Side-chain edits in a minibinder for RecX

The target is regulatory protein RecX from a Marinimicrobia bacterium.

Target sequence: MKIKIKLKLKIQSIEPQKRRKNRFTITFESGDVFGISEDVLLSIPLSIGQTIDPNEFEKIQFLESSIGIKNQVLILLSYRQRSRAELTRRLKLKGHPLAMIISILDELESKGFINDTDFAKMFATHLVENKKIGRVAVQSEFYPHQIPEPVLDSILDDLYEKHPPIELVKTIISKKMTTREKSQKEKLRMINFLKRKGFVWEDMESEIQGIEWDG

Starting binder sequence: MEELAKEVKRLYDDIKKSGIASPRSRKLINKARLAVSDGDEAMVRVLLPELKKQLAEDEEAANQ

The predicted pose of the binder on its target:
């Protein structure tokens, strides 16, 4: 049976990185290097000449990775609210281990930085009020966000009560018909356009049939 | 720490009302809010001056 001896690491230098603000490079006497954030250095003071055993170094590596993921999430959230599913996908694309992503997103969710219901309200409101999108297309836009069906349905019921699909369609048709002739070709183009926007025939039938389409 | 937490909340509320905040200010306020949640007074004391400076720059840029 072979006994494995763990080696200790002695810090030779800690120097700021030239191109990356708030990051440092630790150089060990072995010649090994390790990149570390200012945030980790504030949490764990390290000094030149200090010796770190391998178990303590593993803890430092884990903390650096965790803080790095948290900072990436906070950057993404600085632009807008995002769903947990969106954050998970973006962090996986960055190469982070799924177990760390889950742990960190659980923490941030428990602290109120991530709220899928609040995200769903904001995103659905934008799609319905600003983009004037019908329910079918809104549901399609929500697929990658993995919002529970009862939550999304409740939000959409409220939005479409306030903004009935028939009235959204009427507004869209009125705007588009100011620049279009009333040909059978244009009738089909309008129907197909509204279908792509997520409306069903019931939403558009009365308005489409109420127009006298020419030949 | 109570006074620091109140100041962070005040700045957060101001950012939400005004809408005048760069992504850097929004990142800094979120880092400060997380530090308050963690009870990390040292981090809050590091972040607040930087946040206030960035918010002042954001407000000046918006008036240009």
């Amino acid at each position: 049976m072979k006994i494995k001896i763990k080696l200790k690491l002695k810090i030779q230098s800690i120097e700021p990185q030239k191109r990356r603000k708030n990051r440092f490079t630790i150089t060990f006497e072995s010649g090994d290097v390790f990149g570390i954030s200012e945030d980790v250095l504030l949490s764990i003071p390290l000094s030149i000449g200090q010796t770190i055993d391998p178990n303590e170094f593993e803890k430092i590596q884990f903390l650096e990775s965790s803080i790095g993921i948290k900072n990436q999430v906070l950057i993404l959230l600085s632009y807008r609210q995002r769903s947990r599913a969106e954050l998970t996908r973006r962090l996986k694309l960055k190469g982070h281990p799924l177990a760390m992503i889950i742990s960190i997103l659980d923490e941030l969710e428990s602290k109120g930085f991530i709220n899928d219901t609040d995200f769903a309200k904001m995103f659905a409101t934008h799609l319905v009020e600003n983009k004037k999108i019908g329910r079918v297309a809104v549901q399609s836009e929500f697929y990658p966000h993995q919002i529970p069906e009862p939550v999304l349905d409740s939000i959409l019921d409220d939005l479409y009560e306030k903004h009935p699909p028939i009235e959204l369609v009427k507004t869209i048709i009125s705007k588009k018909m100011t620049t279009r002739e009333k040909s059978q070709k244009e009738k089909l183009r309008m129907i197909n356009f509204l279908k792509r926007k997520g409306f069903v025939w019931e939403d558009m039938e009365s308005e489409i049939q109420g127009i006298e389409w020419d030949g | 720490m109570e006074e620091l937490a109140k100041e962070v909340k005040r700045l957060y509320d101001d950012i939400k009302k005004s809408g005048i905040a760069s992504p850097r200010s929004r990142k800094l306020i979120n880092k400060a809010r997380l530090a308050v949640s963690d009870g990390d007074e040292a981090m809050v004391r590091v972040l607040l001056p930087e946040l206030k400076k960035q918010l002042a720059e954001d407000e000046e840029a918006a008036n240009q």

All structures and outcomes here come from computational predictions of the complex and its interface, not from measurements.

Step 1. Problem: The parent, meaning the best design so far, is the starting binder. It has no reliable placement on RecX, so the partners of its N30, in helix 2, are unknown. Is N30I predicted to make the binder stick better? Solution: No, predicted binding gets worse, and the parent stays. The variant cannot be placed reliably either, so no contact explains the loss.

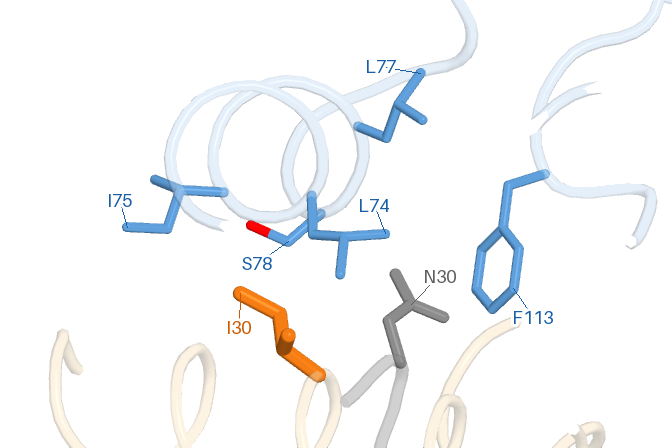
Binder edit N30I is shown with target L74, I75, L77, S78 and F113, with the old side chain gray, the new one orange and the target's residues blue. In every panel, a dashed line is a polar contact in that particular model; the description keeps to bonds found in a majority of the models.

Step 2. Problem: Binder D38, also in helix 2, has no established partner. In the model, does D38A tighten or loosen the complex? Solution: Neither; the modelled complex is about as strong as before, and the edit is set aside. Removing this negative charge leaves the binding position unresolved.

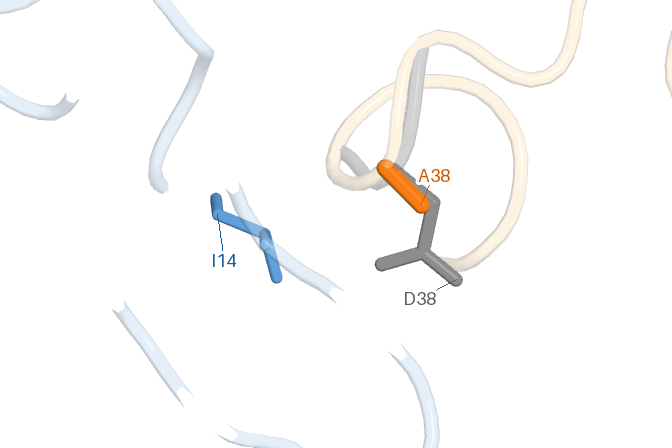
D38A is shown with target I14, with the old binder overlaid on the new pose.

Step 3. Problem: Binder A42 sits in helix 3, its contacts likewise unknown. Does A42L sacrifice predicted binding strength? Solution: No, predicted strength is roughly preserved, and the parent stays. The larger hydrophobic side chain does not settle where the binder sits.

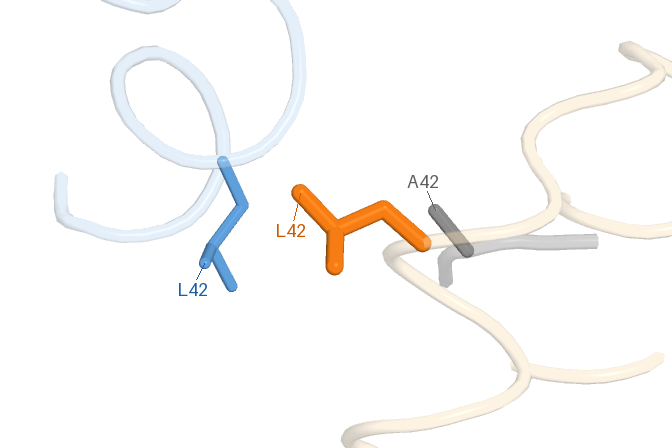
A42L on the binder is shown beside L42 of the target.

Step 4. Problem: D38Q replaces the binder's helix 2 acid, still without a known partner, with a longer, neutral amide. How does its predicted affinity compare with the parent's? Solution: It falls short in the prediction and is discarded. Its placement is too uncertain to suggest why.

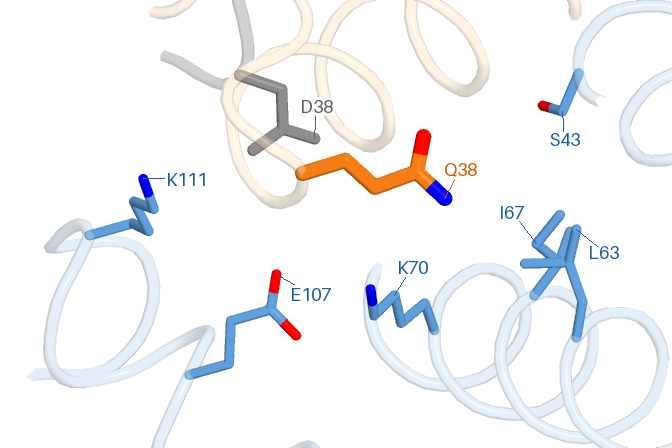
D38Q is shown with target S43, L63, I67, K70, E107 and K111.

Step 5. Problem: Binder R33 lies in helix 2, with no contacts that can be assigned. Does R33V make this a better binder in the model? Solution: No, it is modelled as a worse one, so R33 stays. There is no dependable interface to inspect, although valine's branching near the backbone may suit the helix poorly.

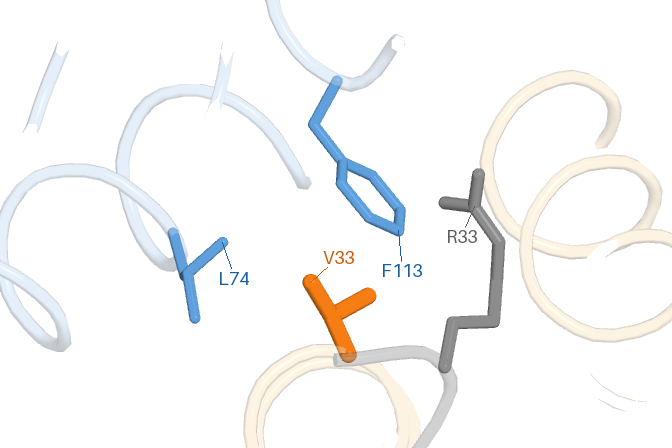
R33V is shown with target L74 and F113.

Step 6. Problem: Assume L34Y is introduced in binder helix 2, where the leucine's partners are undetermined. Is binding predicted to drop? Solution: Yes, it is predicted to drop, and L34 stays. The larger, more polar ring may fit less well, but there is no trustworthy pose to check this against.

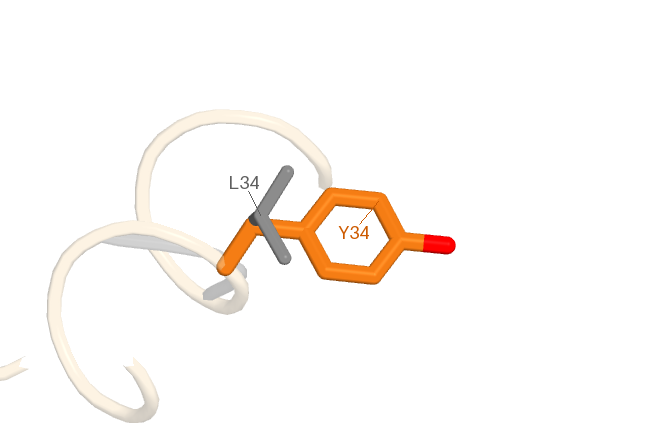
L34Y is shown with the old binder overlaid on the new pose and no target residue near enough to draw.

Step 7. Problem: Binder D40 lies in the loop between helices 2 and 3, with no defined contacts. Is D40N expected to make the binder stick better? Solution: Yes, predicted binding improves greatly, and this variant becomes the parent. The binder now has a credible position, with N40 hydrogen bonding to target S43. That stretch of the target includes the acidic E38 and D39, so a neutral amide probably relieves repulsion while supplying a hydrogen bond donor.

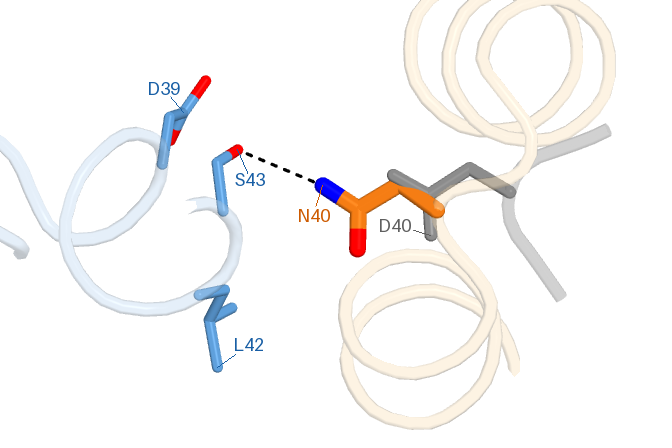
D40N is shown with target D39, L42 and S43.

Step 8. Problem: In this parent, binder A42 in helix 3 rests against target L42. Does A42R tighten or loosen the modelled complex? Solution: It tightens the modelled complex and is carried forward. R42 lies against target L42 and P45 and hydrogen bonds to the backbone of L42, while binder N40 gains its own bond to that backbone. Arginine probably helps by combining a long stem for packing with a polar tip.

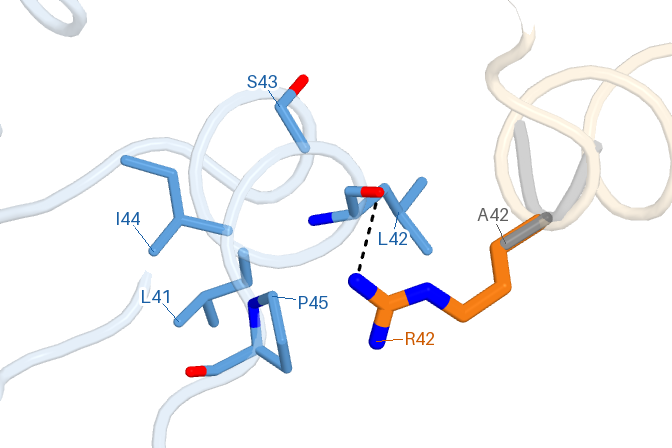
A42R is shown with target L41, L42, S43, I44 and P45.

Step 9. Problem: Binder R26, in helix 2, touches target S78. Does R26P sacrifice predicted binding strength? Solution: Yes, a great deal of predicted strength is lost, and the edit is dropped. P26 still touches S78, so the contacts do not explain the result. Proline lacks a backbone amide hydrogen and restricts the chain, which may distort this part of the helix.

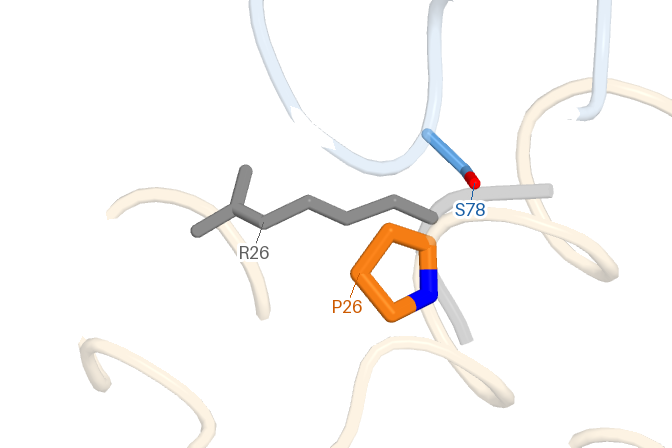
R26P is shown beside target S78.

Step 10. Problem: Along binder helix 2, P23 contacts target S78 and Y79, K27 lies against target L74 and I75, and L34 meets target L108 and F113. How does a variant with P23E, K27E and L34R compare with the parent in predicted affinity? Solution: It is predicted to fall far short, and none of the edits is kept. The binder no longer has a reliable placement. The new charges may be poorly tolerated on this largely hydrophobic surface, but the loss cannot be assigned to any single edit.

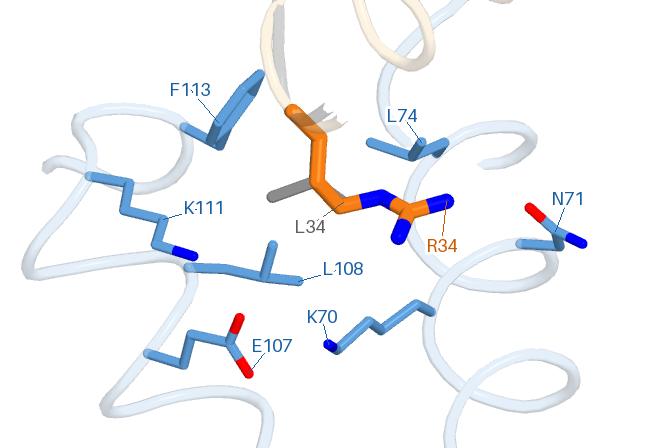
L34R is shown with the variant overlaid on the parent's pose, among target residues including L74, L108, K111 and F113.

Step 11. Problem: Binder R42 in helix 3 touches target L42 and P45 and hydrogen bonds to the L42 backbone. Does R42Y make this a better binder in the model? Solution: No, it is modelled as a far worse one, so R42 stays. Tyrosine still touches L42, but the P45 contact disappears, as do the bonds from binder positions 40 and 42 to the target backbone. The rigid ring probably cannot reproduce arginine's polar geometry.

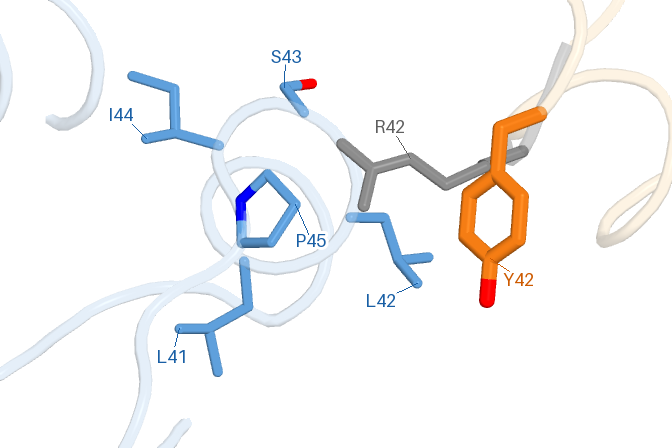
R42Y is shown with the target stretch from L41 to P45.

Step 12. Problem: Binder R33 in helix 2 leans on target F113. If R33F is introduced, is binding predicted to drop? Solution: Yes, it is predicted to drop sharply, and the parent stays. The variant cannot be positioned with confidence. Pairing two aromatic rings can be favorable, but this site may need arginine's flexibility or charge.

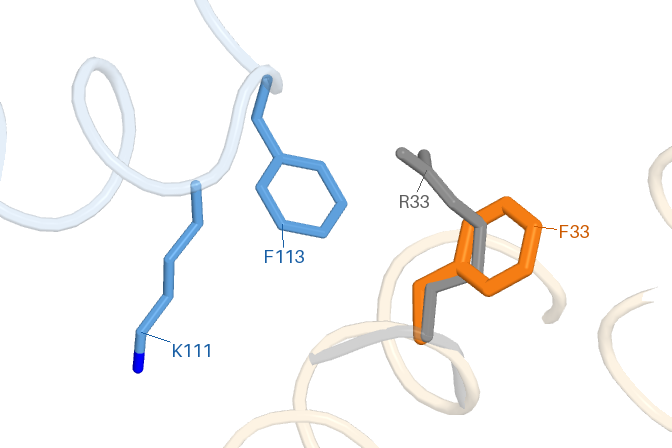
R33F is shown with target K111 and F113, with the variant overlaid on the parent's pose.

Step 13. Problem: Binder L34 in helix 2 nestles against target L108 and F113. Is L34A predicted to make the binder stick better? Solution: No, predicted binding gets much worse, and L34 is retained. Alanine touches F113 but no longer reaches L108. Leucine's size and shape seem to fill this hydrophobic patch, which is consistent with the earlier loss for tyrosine too.

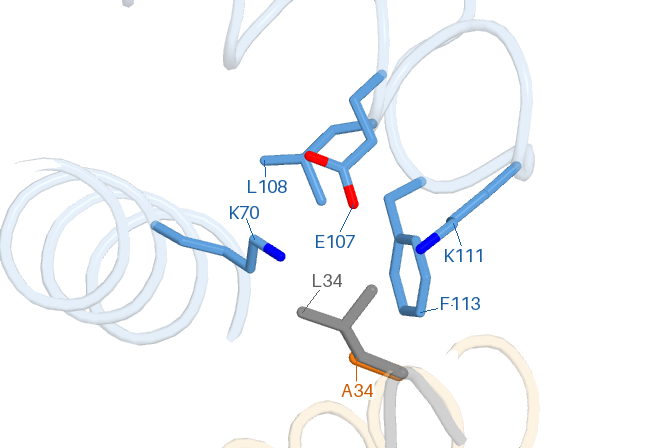
L34A is shown with target K70, E107, L108, K111 and F113.

Step 14. Problem: R33I puts a branched hydrophobic side chain in binder helix 2, where arginine contacts target F113. Does it tighten or loosen the modelled complex? Solution: It loosens the modelled complex greatly and is discarded. I33 touches target L74 as well as F113, but the binder sits differently. Valine, phenylalanine and isoleucine all lose to arginine, suggesting that hydrophobic contact cannot replace a long, flexible, charged side chain here.

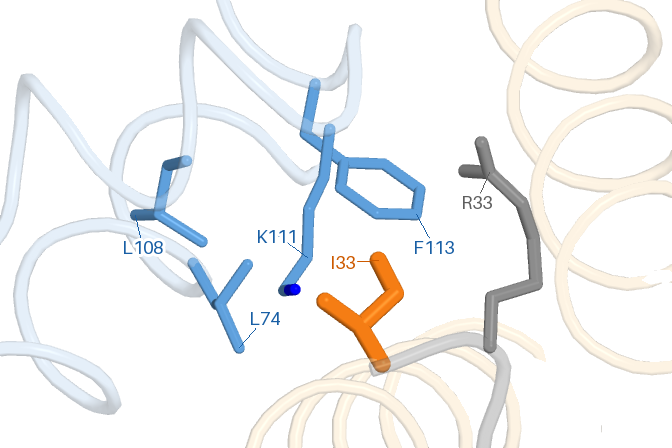
R33I is shown with target L74, L108, K111 and F113.

Step 15. Problem: Binder E50, in helix 3, makes no consistent contact with the target. Does E50K sacrifice predicted binding strength? Solution: No, predicted strength improves, and the variant becomes the parent. K50 forms a salt bridge with target E38, although binder R42 loses contact with target P45. Turning a like charge into an opposite one probably outweighs that lost packing.

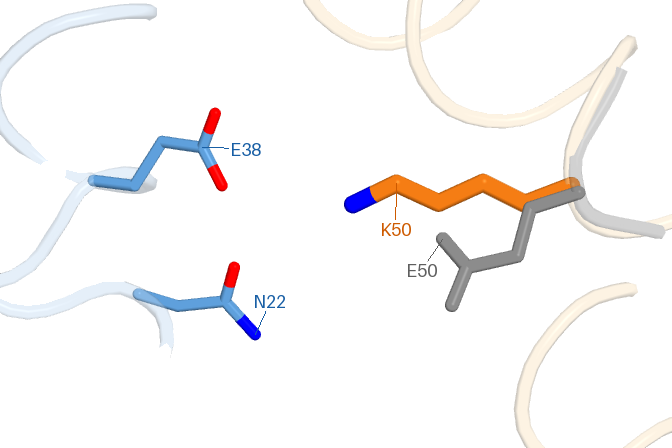
E50K is shown with target N22 and E38.

Step 16. Problem: In binder helix 2, R26 touches target S78, K27 rests on target L74 and I75, and N30 meets target F113. How does a variant with R26F, K27Y and N30L compare with the parent in predicted affinity? Solution: It is predicted to outperform the parent, and all three edits are kept. F26 and Y27 retain their predecessors' partners, and L30 reaches target L77 as well as F113, while binder P23 loses contact with target S78. More hydrophobic side chains plausibly suit this patch, though no single edit can be credited. The loss with N30I, on a different parent, cautions that shape or context may matter too.

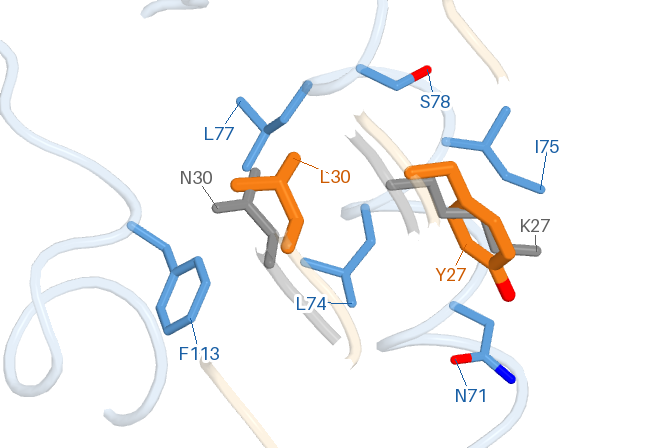
K27Y and N30L are shown with target N71, L74, I75, L77, S78 and F113.

The best design overall comes from step 16 and carries R26F, K27Y, N30L, D40N, A42R and E50K. Its predicted binding is far better than the starting binder's, and its interface is modelled with confidence.

Final binder sequence: MEELAKEVKRLYDDIKKSGIASPRSFYLILKARLAVSDGNERMVRVLLPKLKKQLAEDEEAANQ

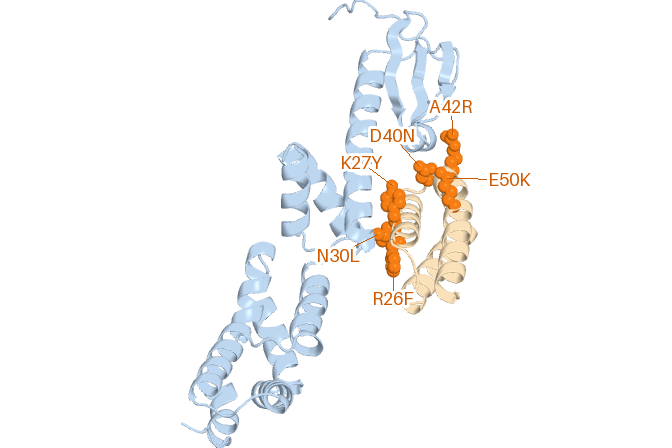
The whole final complex is shown with the target pale blue, the binder pale orange and the side chains that differ from the start as orange spheres.

Along binder helix 2, the predictions favor a largely hydrophobic face. Leucine at position 34 covers target L108 and F113, and arginine at 33 also rests on F113. Aromatic residues at 26 and 27 and leucine at 30 are favored as a group, against target L74, I75, L77, S78 and F113. Binder P23 meets target Y79, while binder K31 and D38 form salt bridges with target D39 and K111, respectively. The value of those bridges is not isolated, and D38 also sits near the like charge of target E107.

In the binder's loop and helix 3, the predictions favor a neutral amide at 40, which bonds to target S43 and the L42 backbone and gives the largest gain. They also favor lysine at 50, opposite target E38, and arginine at 42. In the final model, R42 joins binder M43 and V46 around target L42, though its own earlier hydrogen bond is no longer seen.

The predictions disfavor acids at binder positions 40 and 50, proline at 26, tyrosine at 42, hydrophobic replacements for R33, alanine or tyrosine at 34, and the combination of P23E, K27E and L34R.